# A helical minibinder at the surface of ribonuclease VapC

Target, the bacterial ribonuclease VapC: MITAVDTNVVLDLFLGESPFHAESRDKLVEAYDAGAIVICDIVYAELVPRFGDRAALDGALRELNAVVSPIDTGIAYEAGLRWTRYRRSGGTRERILPDFLIGAHAIASADRFLTRDRRFFASYFPDLTMA

Starting minibinder, 87 residues: SEDRAIKFLIKVIKIMIKKLEKNPGYSDDYYAVADSNMKRLKELLKEYRKESSDNKKDKKKEIKEFEKEYKKLLKRFNKLVKKRKKQ

The site on VapC included a hydrophobic patch formed by Leu13, Phe14, Leu28, Val29, Tyr32 and Leu64. Around it lay a loop from Leu15 to Glu17, a helical face bearing His21 and Arg25, and the acidic residues Asp33, Asp53 and Glu63. The binder met this surface with its first two helices.

All structures and binding effects described here were computed, and none was measured. Each trial made one or two swaps in the incumbent, the best binder up to that point.

## The hydrophobic patch and its borders

Trial 1 combined Phe8→His + Leu9→Val in helix 1. Phe8 had rested against target Leu28, Val29, Tyr32 and Leu64, and Leu9 against target Arg25. The variant underperformed in silico and was dropped. It could not be placed reliably on VapC, but a smaller, more polar ring would plausibly suit that greasy patch poorly.

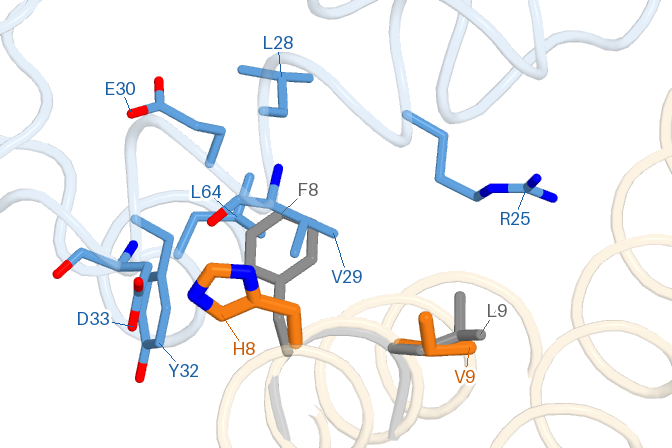
Phe8→His + Leu9→Val laid onto the earlier pose, with old side chains gray, new ones orange, and target residues including Arg25, Leu28 and Tyr32 blue. Here and below, any dashes link polar atoms that lie close in one sampled model; the description keeps to bonds found in a majority of the models.

Trial 2 made Tyr30→Phe in helix 2, removing the hydroxyl from a ring that lay against target Leu15. Predicted binding was about the same, and the incumbent stayed. The variant's pose was uncertain, though the tie suggested that the hydroxyl mattered little at this stage.

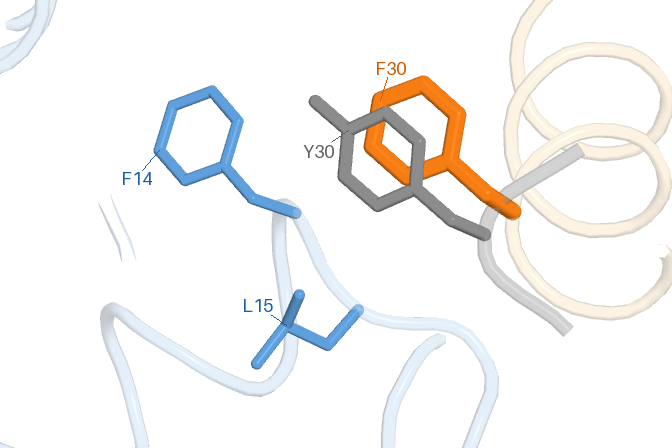
Tyr30→Phe beside target Phe14 and Leu15.

In trial 3, Phe8→Tyr + Lys22→Ser altered the ring on the hydrophobic patch and removed a lysine that had paired with target Asp53. The result was a computed tie, and neither swap was kept. No dependable pose emerged. Unless the two effects cancelled, position 8 tolerated another large aromatic ring and the salt bridge was dispensable.

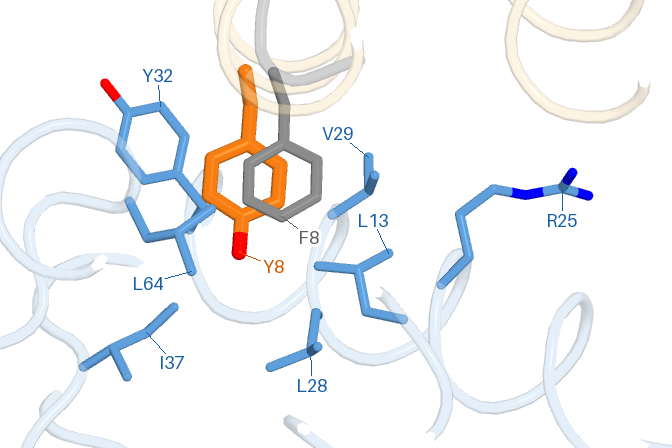
Phe8→Tyr among target Leu13, Leu28, Val29, Tyr32 and Leu64.

Trial 4, Phe8→Met + Arg40→Trp, replaced the same ring along with an arginine that had pressed against the like-charged target Arg25. A predicted loss followed, again without a trustworthy pose. Flexible methionine may have filled the patch less well than phenylalanine or tyrosine, although the bulky tryptophan could also have been responsible.

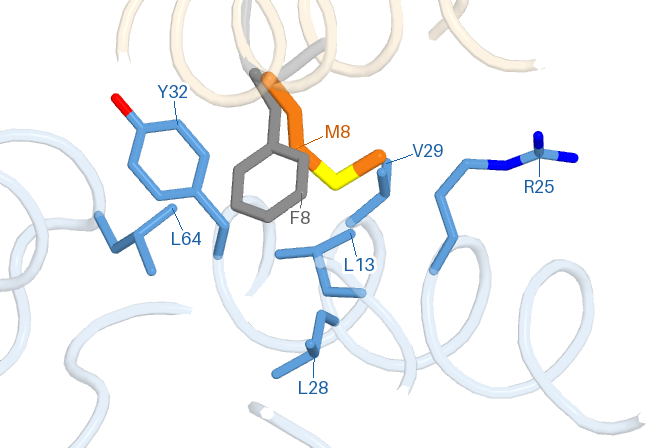
Phe8→Met laid onto the earlier pose, near target Leu28, Val29, Tyr32 and Leu64.

Trial 5 introduced Leu9→Val + Val33→Ile. Leu9 had touched target Arg25, and Val33 target Gly16 and His21. The variant drew level in silico and was not retained. Val9 only grazed target Val29, while Ile33 kept its predecessor's partners. Since Val9 was tolerated here, His8 became the likelier cause of the loss in trial 1.

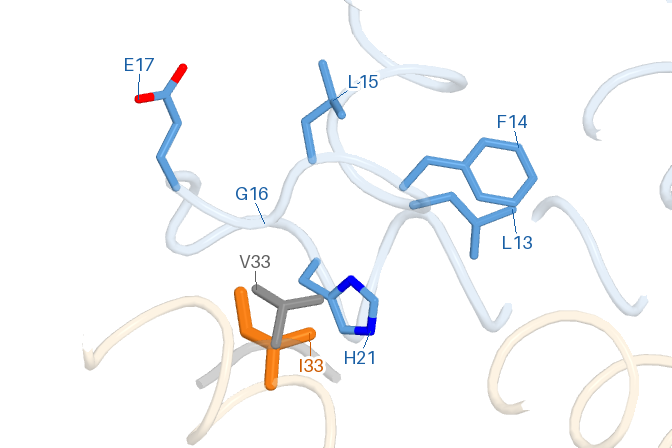
Val33→Ile beside target Gly16, Glu17 and His21.

## The polar rim

Trial 6 placed Ser1→Tyr at the binder's N-terminus, where serine had brushed target Asp33. It brought a predicted loss, leaving the starting design as the incumbent. With no reliable pose, the contacts offered no explanation.

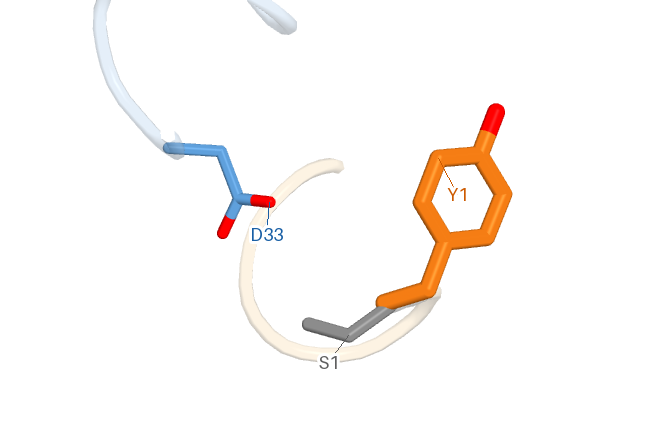
Ser1→Tyr laid onto the earlier pose, near target Asp33.

Trial 7 paired Lys11→Arg + Asn37→Asp. Lys11 had leaned on target Glu63, and Asn37 had hydrogen-bonded to target His21. The pair outperformed the incumbent in silico and was carried forward. Arg11 stayed against Glu63 and added a hydrogen bond to target Tyr32. Asp37 kept the bond to His21, settled against that residue and formed a salt bridge with target Arg25. Both arginine's longer reach and aspartate's complementary charge probably suited the site, but their shares could not be separated.

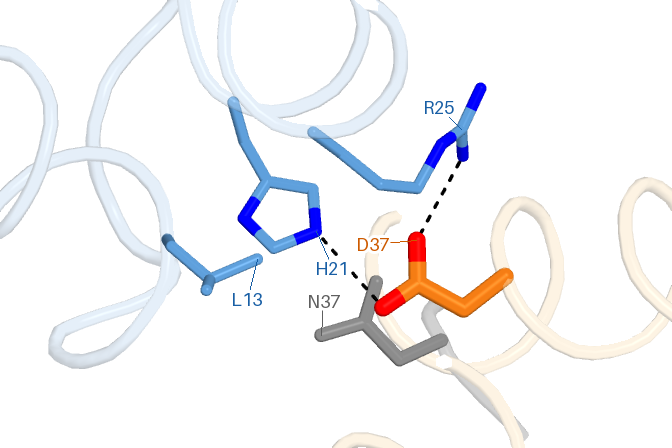
Asn37→Asp with target Leu13, His21 and Arg25.

In trial 8, Glu2→Asp + Ser36→Arg changed a glutamate in faint contact with target Asp33 and a serine hydrogen-bonded to target Arg25. The predicted loss was large, and the variant could not be positioned with confidence. An arginine so near Arg25 may have caused repulsion and crowding, though that swap was not tested alone.

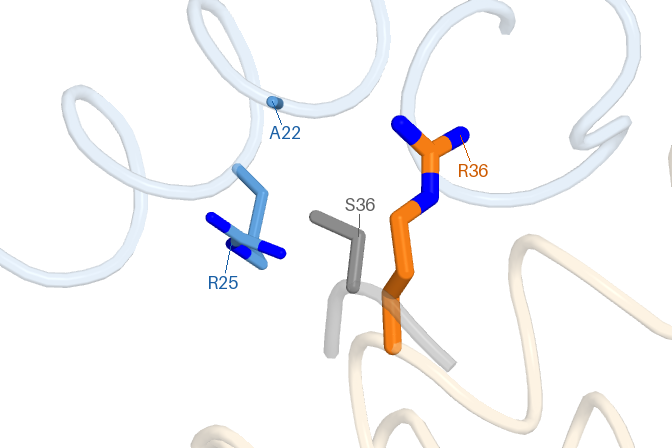
Ser36→Arg near target Ala22 and Arg25.

Trial 9 made Ser1→His + Arg40→Lys. Ser1 had lightly touched target Asp33, while Arg40 lay against target Arg25 and formed a salt bridge with target Asp26. Modelled binding hardly moved, so the incumbent stood. His1 remained marginal, and Lys40 touched Arg25 with neither the close clash of charges nor the salt bridge. Losing a repulsion and an attraction together may have evened out.

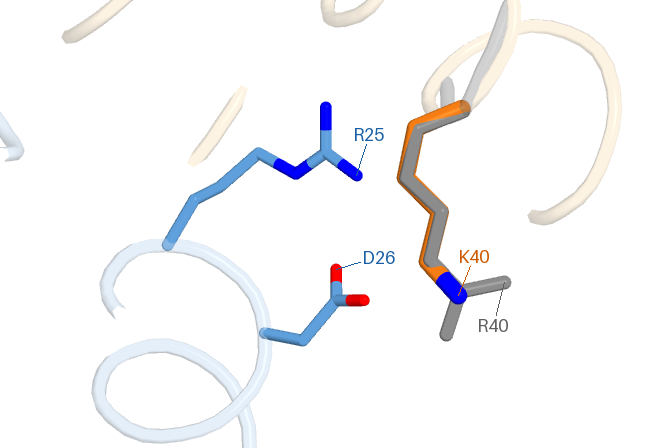
Arg40→Lys beside target Arg25 and Asp26.

## Around target Tyr32 and Glu63

Trial 10, Lys7→Asp, reversed the charge of a helix 1 residue that had no lasting contact with VapC. This gave a predicted gain and a new incumbent. Asp7 hydrogen-bonded to target Tyr32, while binder Arg11 exchanged its bond to that tyrosine for one to the backbone of target Glu63. Binder Ser1 also bonded to target Asp33, although binder Lys19 and Ser36 lost hydrogen bonds. The carboxylate probably helped by offering the tyrosine hydroxyl a good acceptor.

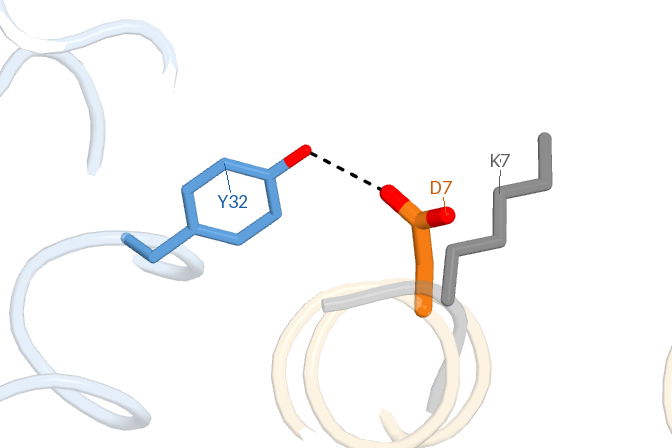
Lys7→Asp beside target Tyr32.

Trial 11 applied Ile15→Val to a side chain nestled against target Phe14, Ala60 and Glu63. The variant outperformed in silico and became the incumbent. Valine kept the same partners, binder Arg11 regained its bond to target Tyr32, and binder Tyr30 bonded to the backbone of target Phe14. Trimming the side chain may have let the helices seat more comfortably without sacrificing hydrophobic contact.

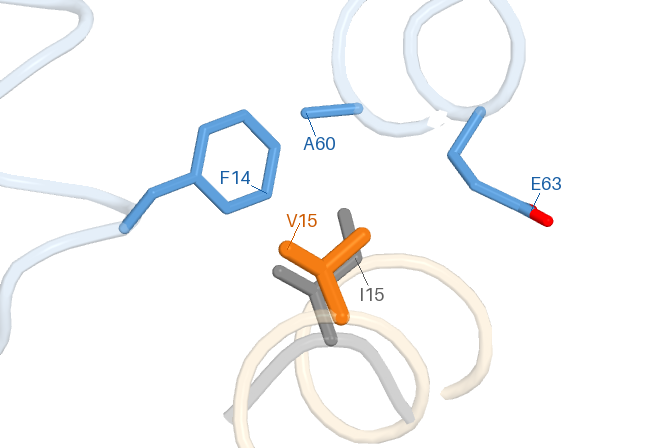
Ile15→Val among target Phe14, Ala60 and Glu63.

Trial 12 tested Arg11→Met. The arginine had hydrogen-bonded to target Tyr32 and held target Glu63 through packing, a salt bridge and a backbone hydrogen bond. A large predicted loss resulted, and Arg11 stayed. Methionine preserved only the packing, and the hydrogen bonds from binder Ser1 and Asp7 disappeared too. A long side chain was evidently not enough, and the charged guanidinium group seemed to organise this polar network.

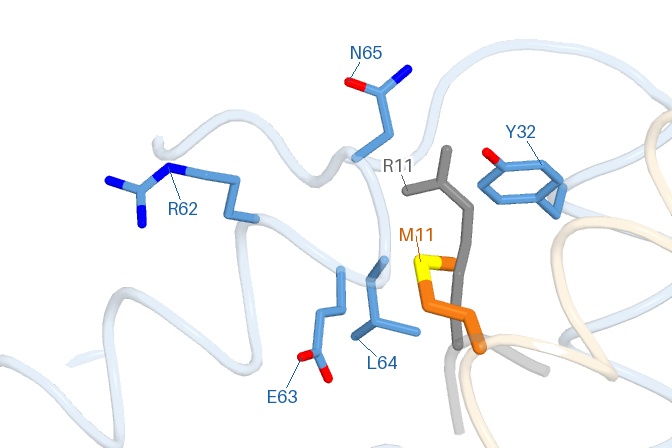
Arg11→Met near target Tyr32, Glu63 and Leu64.

## The face bearing target His21 and Arg25

Trial 13 combined Arg40→Tyr + Glu51→Gln in helix 2. Arg40 had sat near the positive charge of target Arg25, whereas Glu51 had no regular partner on VapC. The outcome was a predicted gain, and both swaps were kept. Tyr40 lay against Arg25, and Gln51 stayed out of contact. Replacing repulsion with aromatic packing was the likelier explanation, though neither swap was isolated. Tryptophan at position 40 had accompanied a loss in trial 4, but Phe8 had also been replaced there.

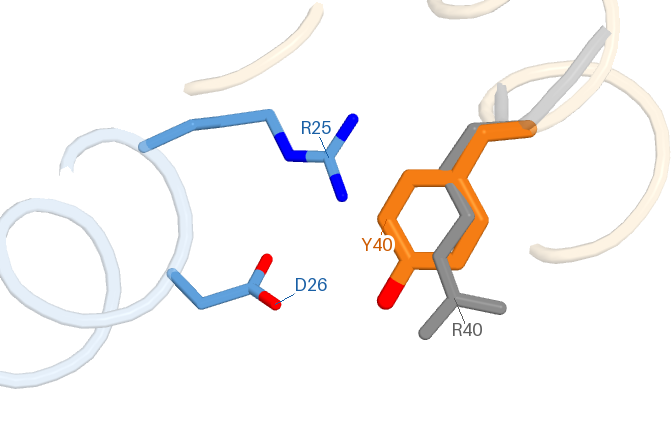
Arg40→Tyr beside target Arg25 and Asp26.

In trial 14, Asp37→Gly removed the side chain that had hydrogen-bonded to target His21 and paired with target Arg25. The variant underperformed heavily in silico and was discarded. It had no convincing pose. Glycine could supply neither interaction and may also have loosened helix 2.

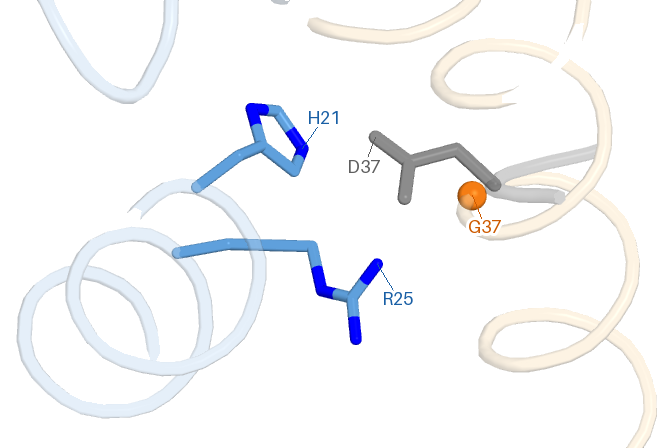
Asp37→Gly with target His21 and Arg25.

## The target loop and adjoining backbone

Trial 15 made Met16→Lys + Lys19→Arg in helix 1. Met16 had touched target His21, while Lys19 had rested on target Phe14 and bonded to the backbone of target Arg50. Together they produced a predicted gain and entered the incumbent. Lys16 lay against Phe14 and bonded to the backbone of target Leu13, and Arg19 bonded to the backbone of Phe14. Binder Asp29 also gained a bond to the backbone of target Glu17, although binder Arg4 lost its salt bridge to target Asp33. The two long, basic side chains plausibly suited carbonyls exposed at the end of a target helix, but the credit belonged to the pair.

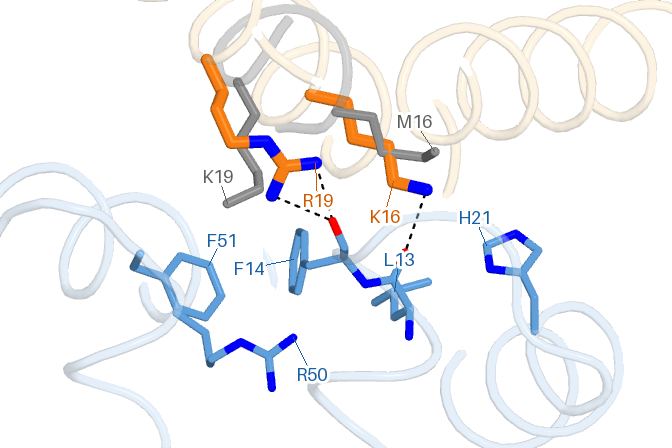
Met16→Lys + Lys19→Arg near target Leu13, Phe14, His21 and Arg50.

Trial 16 introduced Ala5→Lys + Val33→Tyr. Ala5 had scarcely reached target Val29, and Val33 had fitted against target Gly16, Glu17 and His21. The variant underperformed in silico and was set aside. Lys5 met target Val29 and Asp33, and Tyr33 added a bond to the backbone of target Ser18. However, binder Arg19 and Asp29 lost their bonds to the target backbone, suggesting that the new contacts displaced more useful ones.

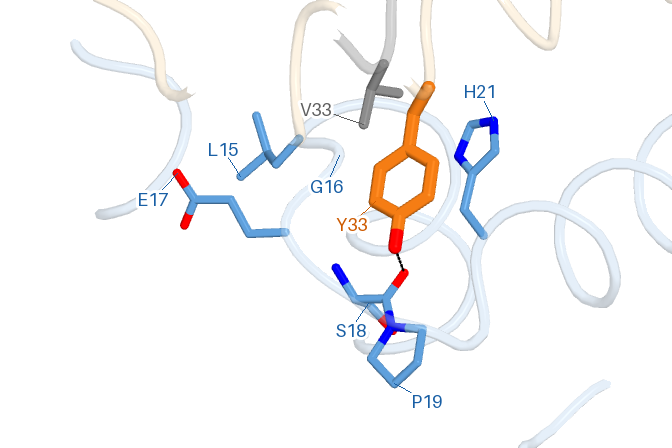
Val33→Tyr beside target Gly16, Glu17, Ser18 and His21.

Trial 17, Val33→Tyr + Lys42→Leu, changed the same loop-facing valine and a helix 2 lysine with no persistent target contact. This time the predicted loss was large. No reliable pose was obtained, so the contacts could not explain its size.

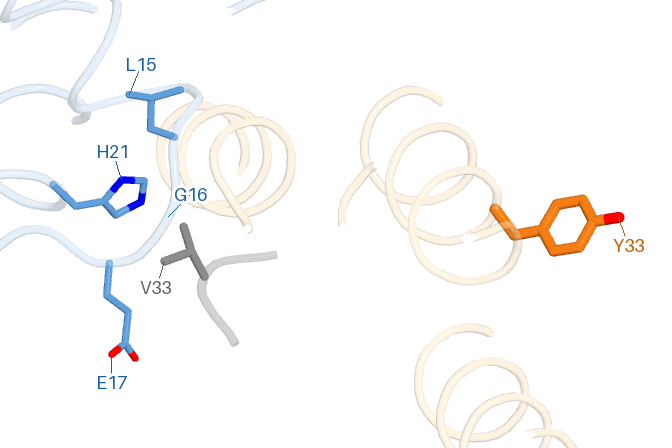
Val33→Tyr laid onto the earlier pose, near target Leu15, Gly16, Glu17 and His21.

Trial 18 used Val33→Tyr + Lys60→Arg, coupling the swap at the loop to a conservative one in helix 3, where Lys60 had no stable contact with VapC. It gave a predicted loss, and the incumbent held. Tyr33 again bonded to the backbone of target Ser18, and binder Arg19 and Asp29 again lost their backbone bonds. Tyrosine had now underperformed with three different companions, whereas isoleucine had been tolerated in trial 5. The ring was probably too bulky for this position.

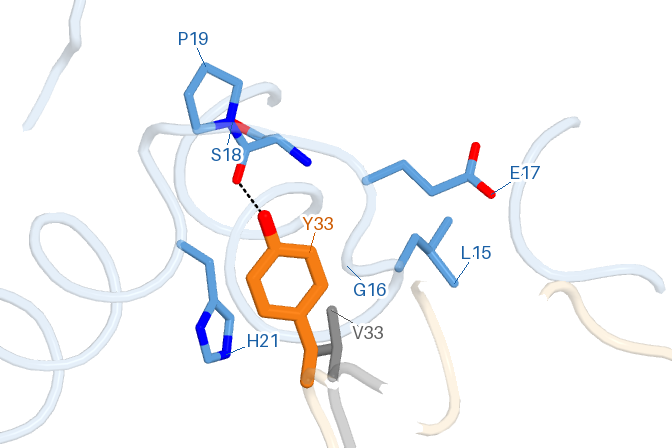
Val33→Tyr with target Gly16, Glu17, Ser18, Pro19 and His21.

## The interface as a whole

The best design was the incumbent established in trial 15: SEDRAIDFLIRVIKVKIKRLEKNPGYSDDYYAVADSDMKYLKELLKEYRKQSSDNKKDKKKEIKEFEKEYKKLLKRFNKLVKKRKKQ

It carried Lys7→Asp + Lys11→Arg + Ile15→Val + Met16→Lys + Lys19→Arg + Asn37→Asp + Arg40→Tyr + Glu51→Gln. It far outperformed the starting design in silico, and its interface was modelled with confidence.

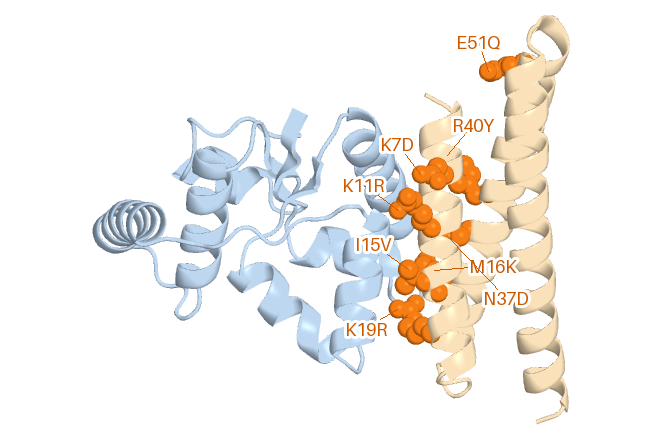
The final complex, with VapC pale blue, the binder pale orange, and side chains that differ from the start as orange spheres.

On binder helix 1, the predictions favored a large aromatic ring at position 8 for the hydrophobic patch and a compact valine at 15. Around these, they favored aspartate at 7 and arginine at 11 to engage target Tyr32 and Glu63. Lysine at 16 and arginine at 19, tested together, supplied donors for the backbone of target Leu13 and Phe14.

On helix 2, the preferred arrangement was a modest branched side chain at 33 against the target loop and aspartate at 37 for target His21 and Arg25. Tyrosine at 40, beside Arg25, was favored with less certainty.

The predictions argued most clearly against stripping the charged groups from binder Arg11 or Asp37, and also against tyrosine at 1 or 33. On the weaker evidence of individual paired swaps, they disfavored histidine or methionine at 8 and arginine at 36, next to target Arg25.